Redesigning a Helical Minibinder Against an F420-Dependent Oxidoreductase

The target is a PPOX class F420-dependent oxidoreductase from an unclassified member of the Halobacteriales, and the sequence shown may be one domain of it. Enzymes of this class use the cofactor F420 in oxidation and reduction reactions.

Target sequence: MAEDIPAQYHDLFDEPNFATFATKMPAGTPQQTVVWVDREERESVDRVLVNTERGRQKERNVQRDPLVGVCIIDPEDGYRYVSVRGRVEEVTAEGADDHADMLARQYMDVEEYPSREEEEGDRVVLRVEPLRVTGTESA

The binder is a minibinder of 63 residues, and its interface is formed by two helices and the loop that joins them.

Starting binder sequence: SSGLTEEEKAEDERLYKRYIRSIRFILTVAKLEGQKELDPSDKAYIEWAIEKIKEYLEKKANQ

The predicted pose of the binder on its target:
């Protein structure tokens, strides 16, 4: 059952914060990488979007096992964080270049993702359905 | 250069600290995961952020 992202944590996804993204290696051990993220609004349950290059280890991991983790610690307050246990429901190149450009605008103040020609694989969106969302607020 | 408001100075310092933390985070994870080369997006971000850091330090030196 999907679980929505509480409004008190929306800013952590909507501002250009770096997230850790946990995926399962073939041996079943976790791998964690640093990713750009955003939040896709939905009527019922919002999604977490991750953009990556097809063929990267994290993308290969989610193709084999869609269970993932996403954690964002507030860069201004290390006691405030949100943690998502989720499932990648879709891996798609559709709209992924536009999505990468949007993230580059947010994270780097550039109009377009600058490294496209250096990459051998297509950009893809990993659409994460949150299954459980936990977090803390600063006291 | 012309004076910055206190609000503008605070925002510049906040972003400067964010750029430093982000670079450190990216490089630390890459090292711990045994990456021999950075993801192109990480390299692009770091190069951009270094230029933003240089801009901040130049502004601060002129105050």
């Amino acid at each position: 059952m999907a679980e929505d992202i509480p409004a008190q944590y929306h800013d952590l996804f909507d501002e250009p914060n770096f997230a850790t993204f946990a995926t399962k290696m073939p041996a079943g051990t976790p791998q964690q990488t640093v990713v750009w993220v955003d939040r896709e609004e939905r009527e019922s349950v919002d999604r977490v979007l991750v953009n990556t290059e097809r063929g990267r280890q994290k993308e290969r991991n989610v193709q084999r096992d869609p269970l993932v983790g996403v954690c964002i610690i507030d860069p201004e307050d290390g006691y405030r964080y949100v943690s998502v246990r989720g499932r990648v429901e879709e891996v798609t190149a559709e709209g992924a270049d536009d999505h990468a450009d949007m993230l580059a605008r947010q994270y780097m103040d550039v109009e377009e993702y600058p490294s496209r020609e250096e990459e051998e694989g297509d950009r893809v969106v990993l659409r994460v359905e949150p299954l459980r969302v936990t977090g803390t607020e600063s006291a | 250069s012309s004076g910055l408001t206190e609000e503008e100075k605070a925002e510049d310092e906040r972003l400067y600290k964010r750029y430093i933390r982000s670079i450190r985070f990216i490089l630390t994870v890459a090292k711990l995961e045994g990456q021999k080369e950075l993801d192109p997006s990480d390299k692009a971000y770091i190069e951009w952020a270094i230029e933003k850091i240089k801009e901040y330090l130049e502004k601060k030196a002129n105050q």

Every structure and every outcome described here was computed; no binding has been measured in the laboratory.

The site on the target combines three kinds of surface. The first is greasy: F18 in a loop, T20, T33 and V34 on strands, and Y107 and M108 at the end of a helix. The second is basic, with R56, K58 and R123 close together. The third is acidic, with E76 beside P75 at one edge and E119 near the basic group.

The starting binder addressed all three. On helix 1, F25, I26 and V29 covered F18, T20, T33 and V34, while R14 and R21 paired with E76. In the loop, D39 formed salt bridges with R56 and R123, although it also sat near E119, which carries the same charge. On helix 2, S41 touched Y113, Y45 lay against F18 and M108, and W48 covered M108. Each round below tested one or more substitutions on the parent, meaning the best design up to that point.

1. Round 1 combined F25R on helix 1 with A44G on helix 2. Annotation for the pair: predicted to be affinity-reducing, so the parent stayed as it was. F25 had rested on F18, T20 and V34, whereas A44 had made only slight contact with M108, P114 and S115. The model gave no reliable placement for either new residue. A likely reason is that arginine brought a charge into a greasy pocket, but the two changes were not separated.

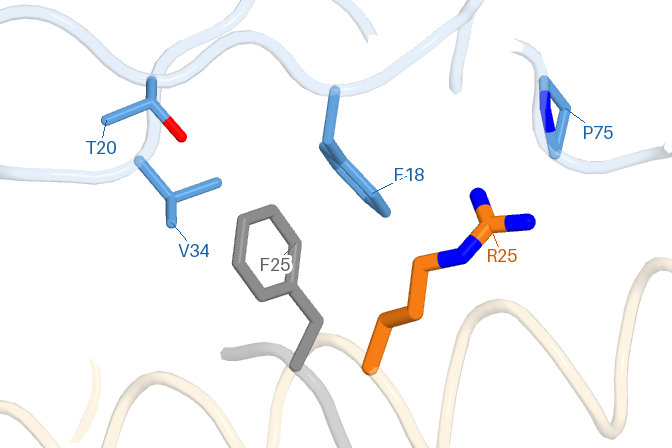
Close-up of F25R with target residues F18, T20, V34 and P75; the old side chain is gray, the new one orange and the target's residues blue. Only one of the repeated predictions is pictured each time, with dashes for its possible hydrogen bonds; the text follows the consensus of the predictions, so the two can differ.

2. Round 2 made R14K and S22N, both on helix 1. Under this double variant, interaction with the target was predicted to be essentially unaffected, and the parent was kept. R14 had both covered E76 and formed a salt bridge with it; K14 still covered E76, but the salt bridge was no longer seen. Residue 22 touched F18 as serine and as asparagine alike. Lysine keeps the positive charge of arginine, which may be why the exchange cost little.

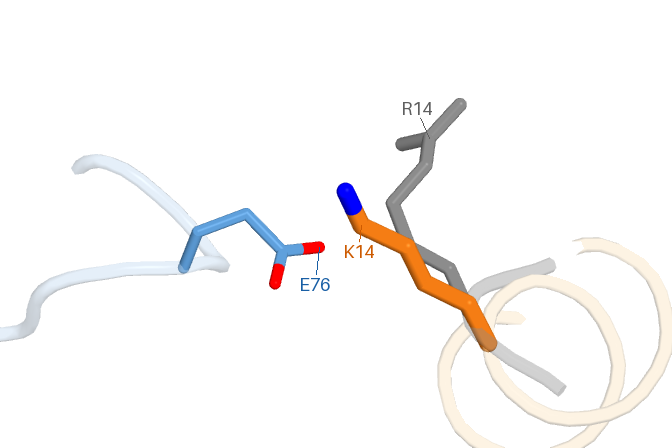
Close-up of R14K beside target residue E76.

3. Round 3 paired I26M on helix 1 with D39A in the loop. Predicted binding strength for the variant seemed lower than for the parent, which therefore remained in place. I26 had sat against F18, and D39 had held R56 and R123 through salt bridges. Neither replacement could be placed with confidence. Alanine has no charge to offer the two arginines, a plausible cause of the loss, though I26M may have contributed.

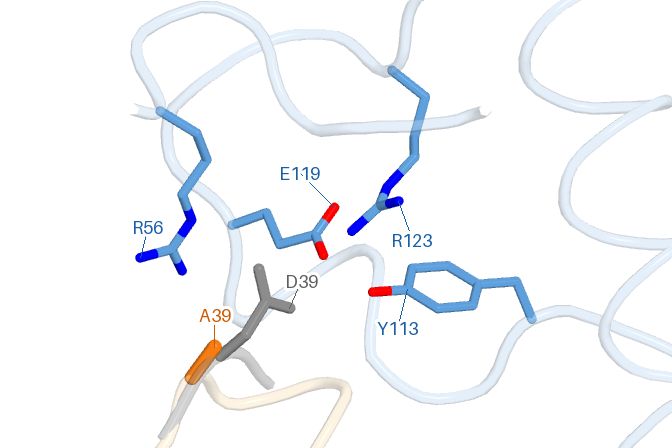
Close-up of D39A, laid onto the earlier design's pose, with target residues R56, Y113, E119 and R123.

4. Round 4 tested a single substitution, Y45I, on helix 2. The variant was predicted to lose affinity for the target, and the parent was retained. Y45 had lain against F18 and M108; with isoleucine, no dependable arrangement of the interface emerged. Because nothing else was altered, the loss belongs to this position. Isoleucine is greasy but smaller than tyrosine and not aromatic, so it probably filled the space beside F18 and M108 less well.

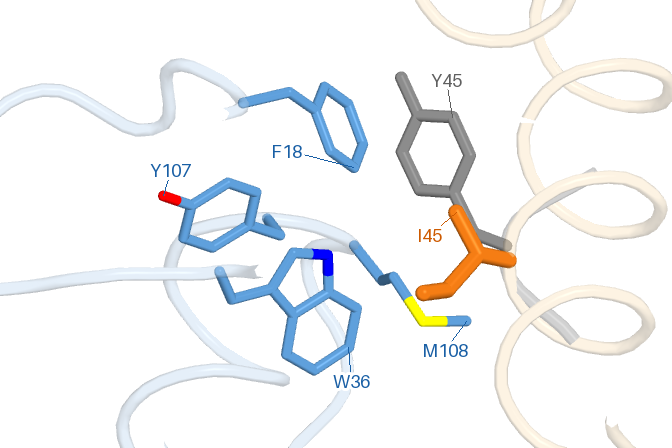
Close-up of Y45I, laid onto the earlier design's pose, with target residues F18, W36, Y107 and M108.

5. Round 5 brought together E33R at the end of helix 1, D39N in the loop and S41P on helix 2. In silico, the combination should lower affinity for the target, so the parent did not change. E33 had come only marginally near Q31 and Q32, D39 had bridged to R56 and R123, and S41 had touched Y113. None of the three new residues was confidently positioned. Asparagine is close to aspartate in size but lacks its charge, which may have mattered beside the arginines; the round cannot apportion the blame.

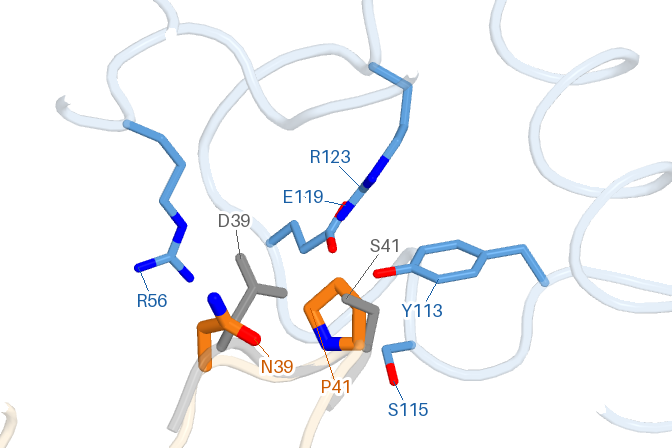
Close-up of D39N and S41P, laid onto the earlier design's pose, with target residues R56, Y113, S115, E119 and R123.

6. Round 6 joined S22A on helix 1 to D42N on helix 2. Annotation for the pair: strongly affinity-enhancing by prediction, a large gain, and both substitutions passed into the new parent. A22 kept the contact with F18 that S22 had made. D42 had no lasting contact with the target, while the side chain of N42 hydrogen-bonded to the backbone of V34. Elsewhere, R18 gained hydrogen bonds to N17 and to the backbone of P16, and Y45 reached Y107. An uncharged amide may suit this spot better than a carboxylate, but the effects of the two changes were not isolated.

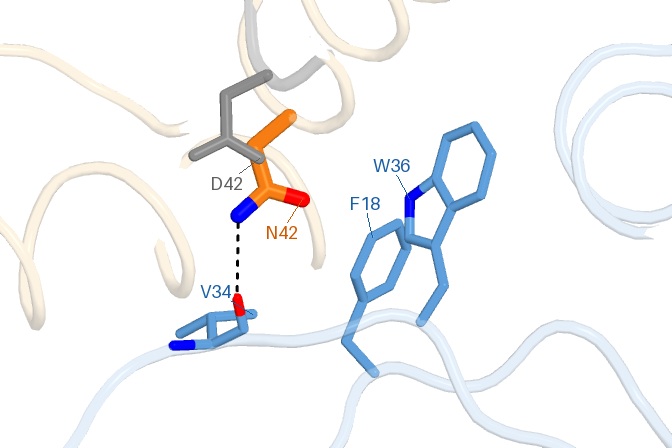
Close-up of D42N with target residues F18, V34 and W36.

7. Round 7 introduced E33I, D39H and A44Y together. Under this triple variant, interaction with the target was predicted to be strongly disfavoured, and the parent from round 6 stood. In that parent, the side chain of E33 hydrogen-bonded to the backbone of Q32, D39 formed salt bridges with R56, K58 and R123, and A44 rested on M108. All three contacts lost their reliable modelled position. Exchanging an acid for histidine among three basic residues is a probable contributor, as is the bulk of tyrosine at 44, but neither was tested alone.

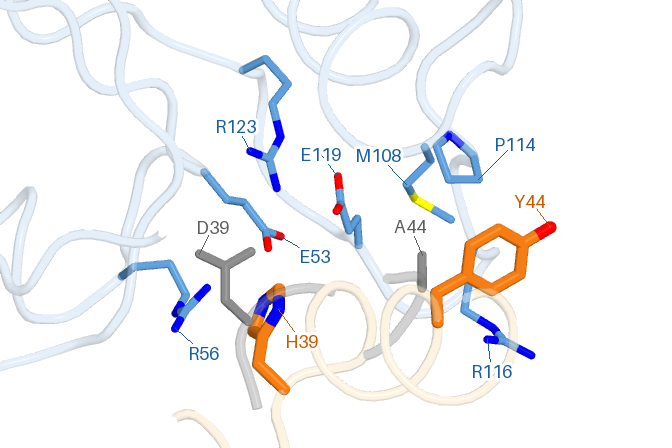
Close-up of D39H and A44Y with target residues E53, R56, M108, P114, R116, E119 and R123.

8. Round 8 combined I26Y, D39N and N42V. Predicted binding strength seemed far lower than for the parent, which was left unchanged. I26 had lain against F18 and V34, D39 had bridged to the basic group, and N42 had hydrogen-bonded to the backbone of V34. No trustworthy pose was found for the replacements. The variant gave up the acid at 39 and, at 42, a side chain able to hydrogen-bond; either loss, or the larger residue at 26, could lie behind the result.

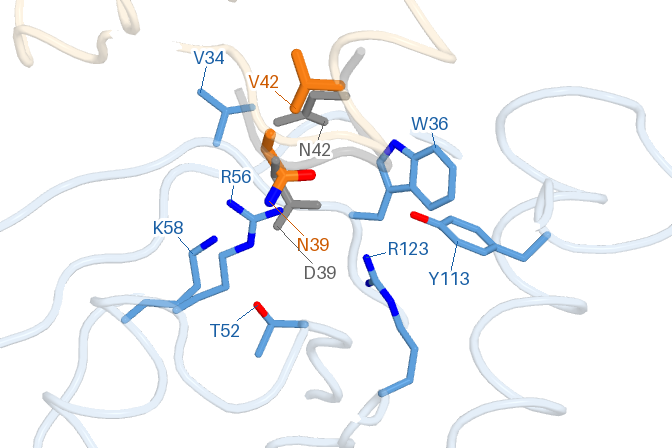
Close-up of D39N and N42V with target residues V34, W36, T52, R56, K58, Y113 and R123.

9. Round 9 made one substitution, S41E, on helix 2. The variant was predicted to gain affinity for the target, and E41 became part of the parent. Both residues lay against W36 and Y113, and both kept a hydrogen bond from the binder's own backbone to Y113. The glutamate added a salt bridge with R123, despite sitting near the like-charged E119, and N42 gained a hydrogen bond to W36. In exchange, D39 lost its salt bridge with R123 and its close contact with R56. The new charge pairing probably explains the gain.

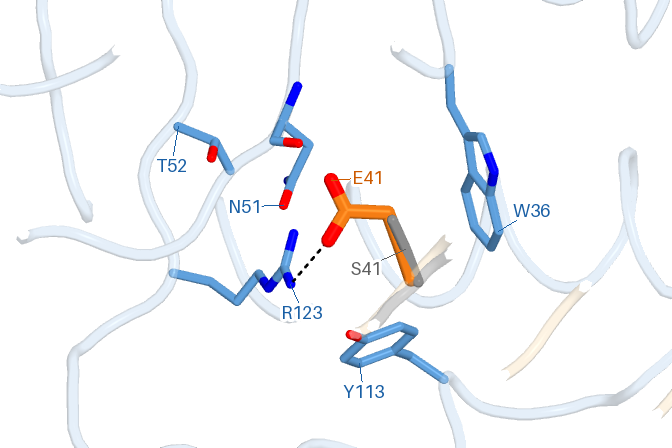
Close-up of S41E with target residues W36, N51, T52, Y113 and R123.

10. Round 10 changed S2N, in the loose segment at the start of the chain. In silico, this should not noticeably alter affinity for the target, and the parent kept its serine. Neither residue had a lasting contact with the target. A polar residue replaced another polar residue away from the interface, so little effect would be expected.

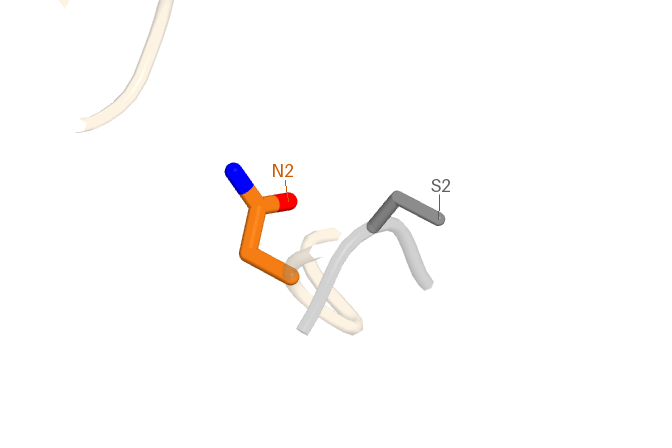
Close-up of S2N, with no target residue near enough to be drawn.

11. Round 11 combined Y19R and F25L on helix 1 with D39E in the loop. Annotation for the trio: affinity-enhancing by prediction, and all three entered the parent. Residue 19 had no steady contact before or after. L25 kept V34 but gave up F18 and T20. E39 retained the salt bridges with R56 and K58 and also lay against R56, while E41 gained a salt bridge with R56 and R18 settled against P75 and E76. N42 lost its hydrogen bond to W36. The longer acid at 39 may reach the basic group more easily, though no single change can be credited.

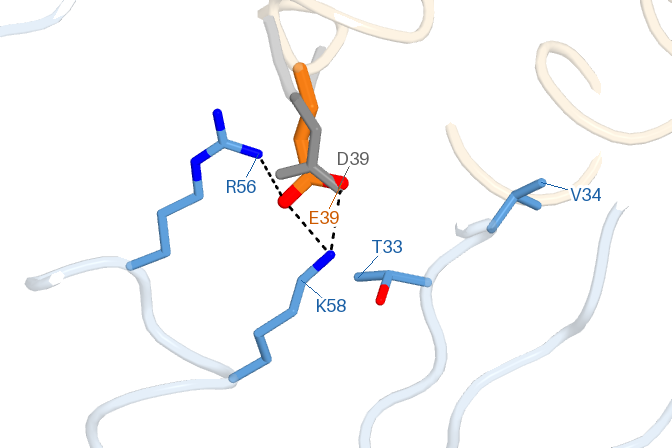
Close-up of D39E with target residues T33, V34, R56 and K58.

12. Round 12 tested E39D with E41G. Under this double variant, interaction with the target was predicted to be disfavoured, and both glutamates stayed in the parent. D39 kept R56 and K58 and added a salt bridge with R123, but it came close to E119. G41 retained only the backbone hydrogen bond to Y113, losing the contacts with W36 and the salt bridges with R56 and R123. Since glycine has no side chain to supply these, position 41 is the likelier source of the loss, without proof.

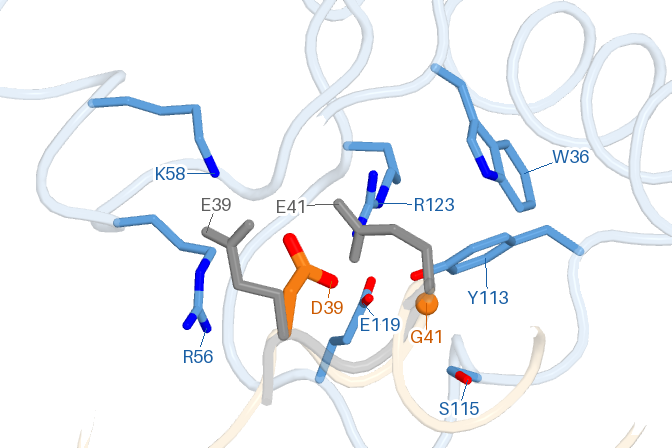
Close-up of E41G and E39D with target residues W36, R56, K58, Y113, S115, E119 and R123.

13. Round 13 made A22Y on helix 1. Predicted binding strength seemed about level with the parent, which kept its alanine. A22 had touched only F18. Y22 touched N17, F18 and P75 and hydrogen-bonded to N17 and to the backbone of F18, but R18 lost its salt bridge with E76 and its contacts there and at P75. The new contacts and the lost ones may roughly cancel.

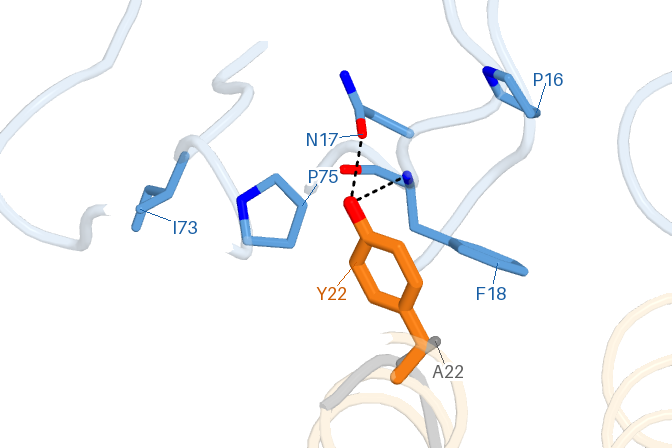
Close-up of A22Y with target residues P16, N17, F18, I73 and P75.

14. Round 14 made Y45W on helix 2. The variant was predicted to keep roughly the affinity of the parent, and tyrosine stayed. W45 still lay against F18 and Y107 and hydrogen-bonded to the backbone of Y107, while E41 gained a hydrogen bond to Y113. Contact with M108 was lost, both at 45 and at A44. Tryptophan is also large and aromatic, which probably explains why it was tolerated where isoleucine was not.

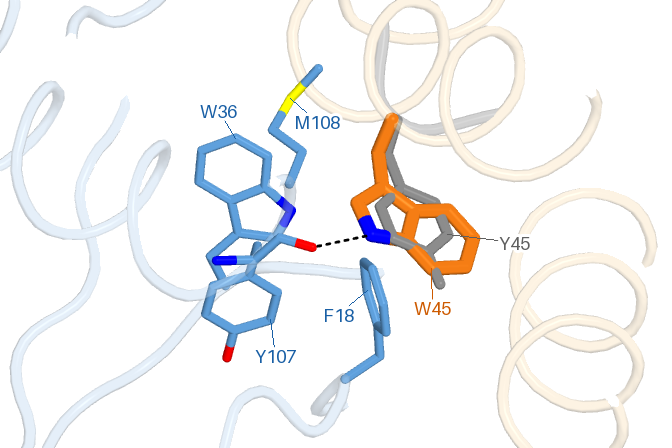
Close-up of Y45W with target residues F18, W36, Y107 and M108.

15. Round 15 made N42T on helix 2. In silico, this should leave affinity for the target about the same, and N42 was kept. The asparagine's hydrogen bond to the backbone of V34 disappeared, and T42 was left with only a slight touch on V34. The contacts alone do not explain why this loss cost so little.

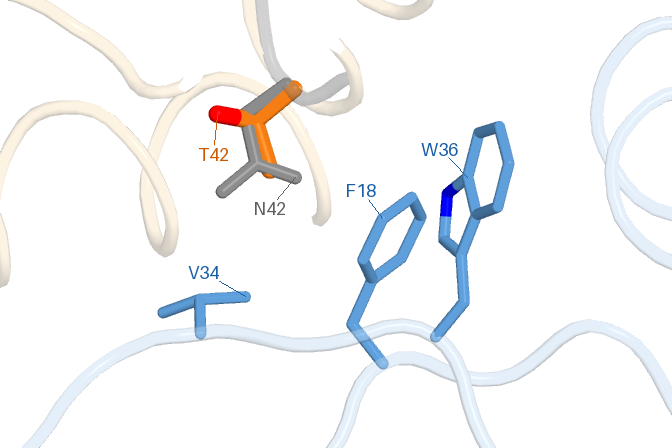
Close-up of N42T with target residues F18, V34 and W36.

16. Round 16 made I26V on helix 1. Annotation for this variant: close to affinity-neutral by prediction, so the parent kept isoleucine. Both residues rested on F18 and V34. Valine is only slightly smaller and equally greasy, which fits the small effect.

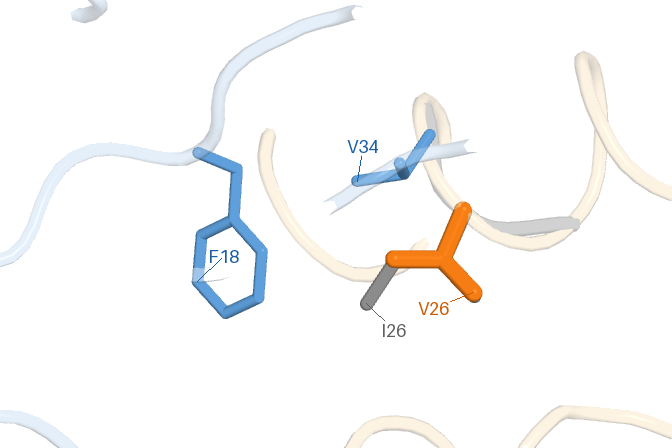
Close-up of I26V with target residues F18 and V34.

The best design overall was therefore the parent established in round 11. It carries Y19R, S22A, F25L, D39E, S41E and D42N, and it is predicted to bind far better than the starting design, through an interface modelled with confidence.

Final binder sequence: SSGLTEEEKAEDERLYKRRIRAIRLILTVAKLEGQKELEPENKAYIEWAIEKIKEYLEKKANQ

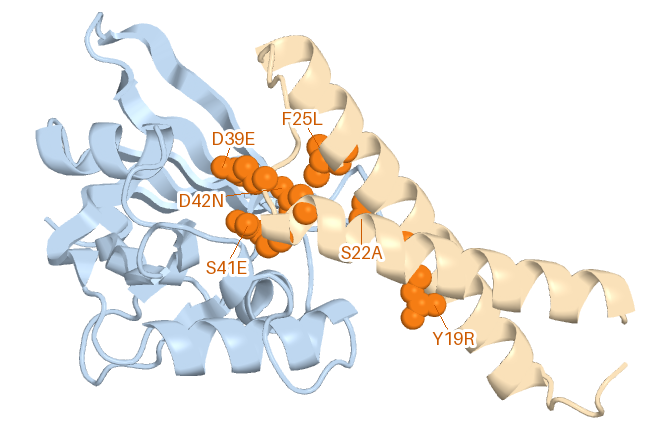
The whole final complex, with the target in pale blue, the binder in pale orange and the side chains that differ from the start as orange spheres.

Taken together, the predictions favor a binder that matches each part of this site in kind. Against F18 and V34, helix 1 wants greasy side chains: valine did as well as isoleucine at 26, and leucine was accepted at 25 within a favourable combination, whereas arginine at 25 appeared only in a losing one. Position 45 wants a large aromatic residue to cover F18 and Y107, since tyrosine and tryptophan scored alike and isoleucine fell short.

Facing R56, K58 and R123, the predictions favor acids at 39 and 41. Glutamate at 41 has the clearest support, having been tested alone. At 39, each variant that removed the acid did worse, but always alongside other changes, so that lesson is strong only as a pattern. At the opposite edge, basic residues at 14 and 18 suit E76. Position 22 is tolerant, and at 42 asparagine is a reasonable choice but its hydrogen bond does not seem essential. The things to avoid are charge in the greasy pocket, loss of acid beside the basic group and, more tentatively, any change to the small alanine at 44, where glycine and tyrosine each appeared only in weaker combinations.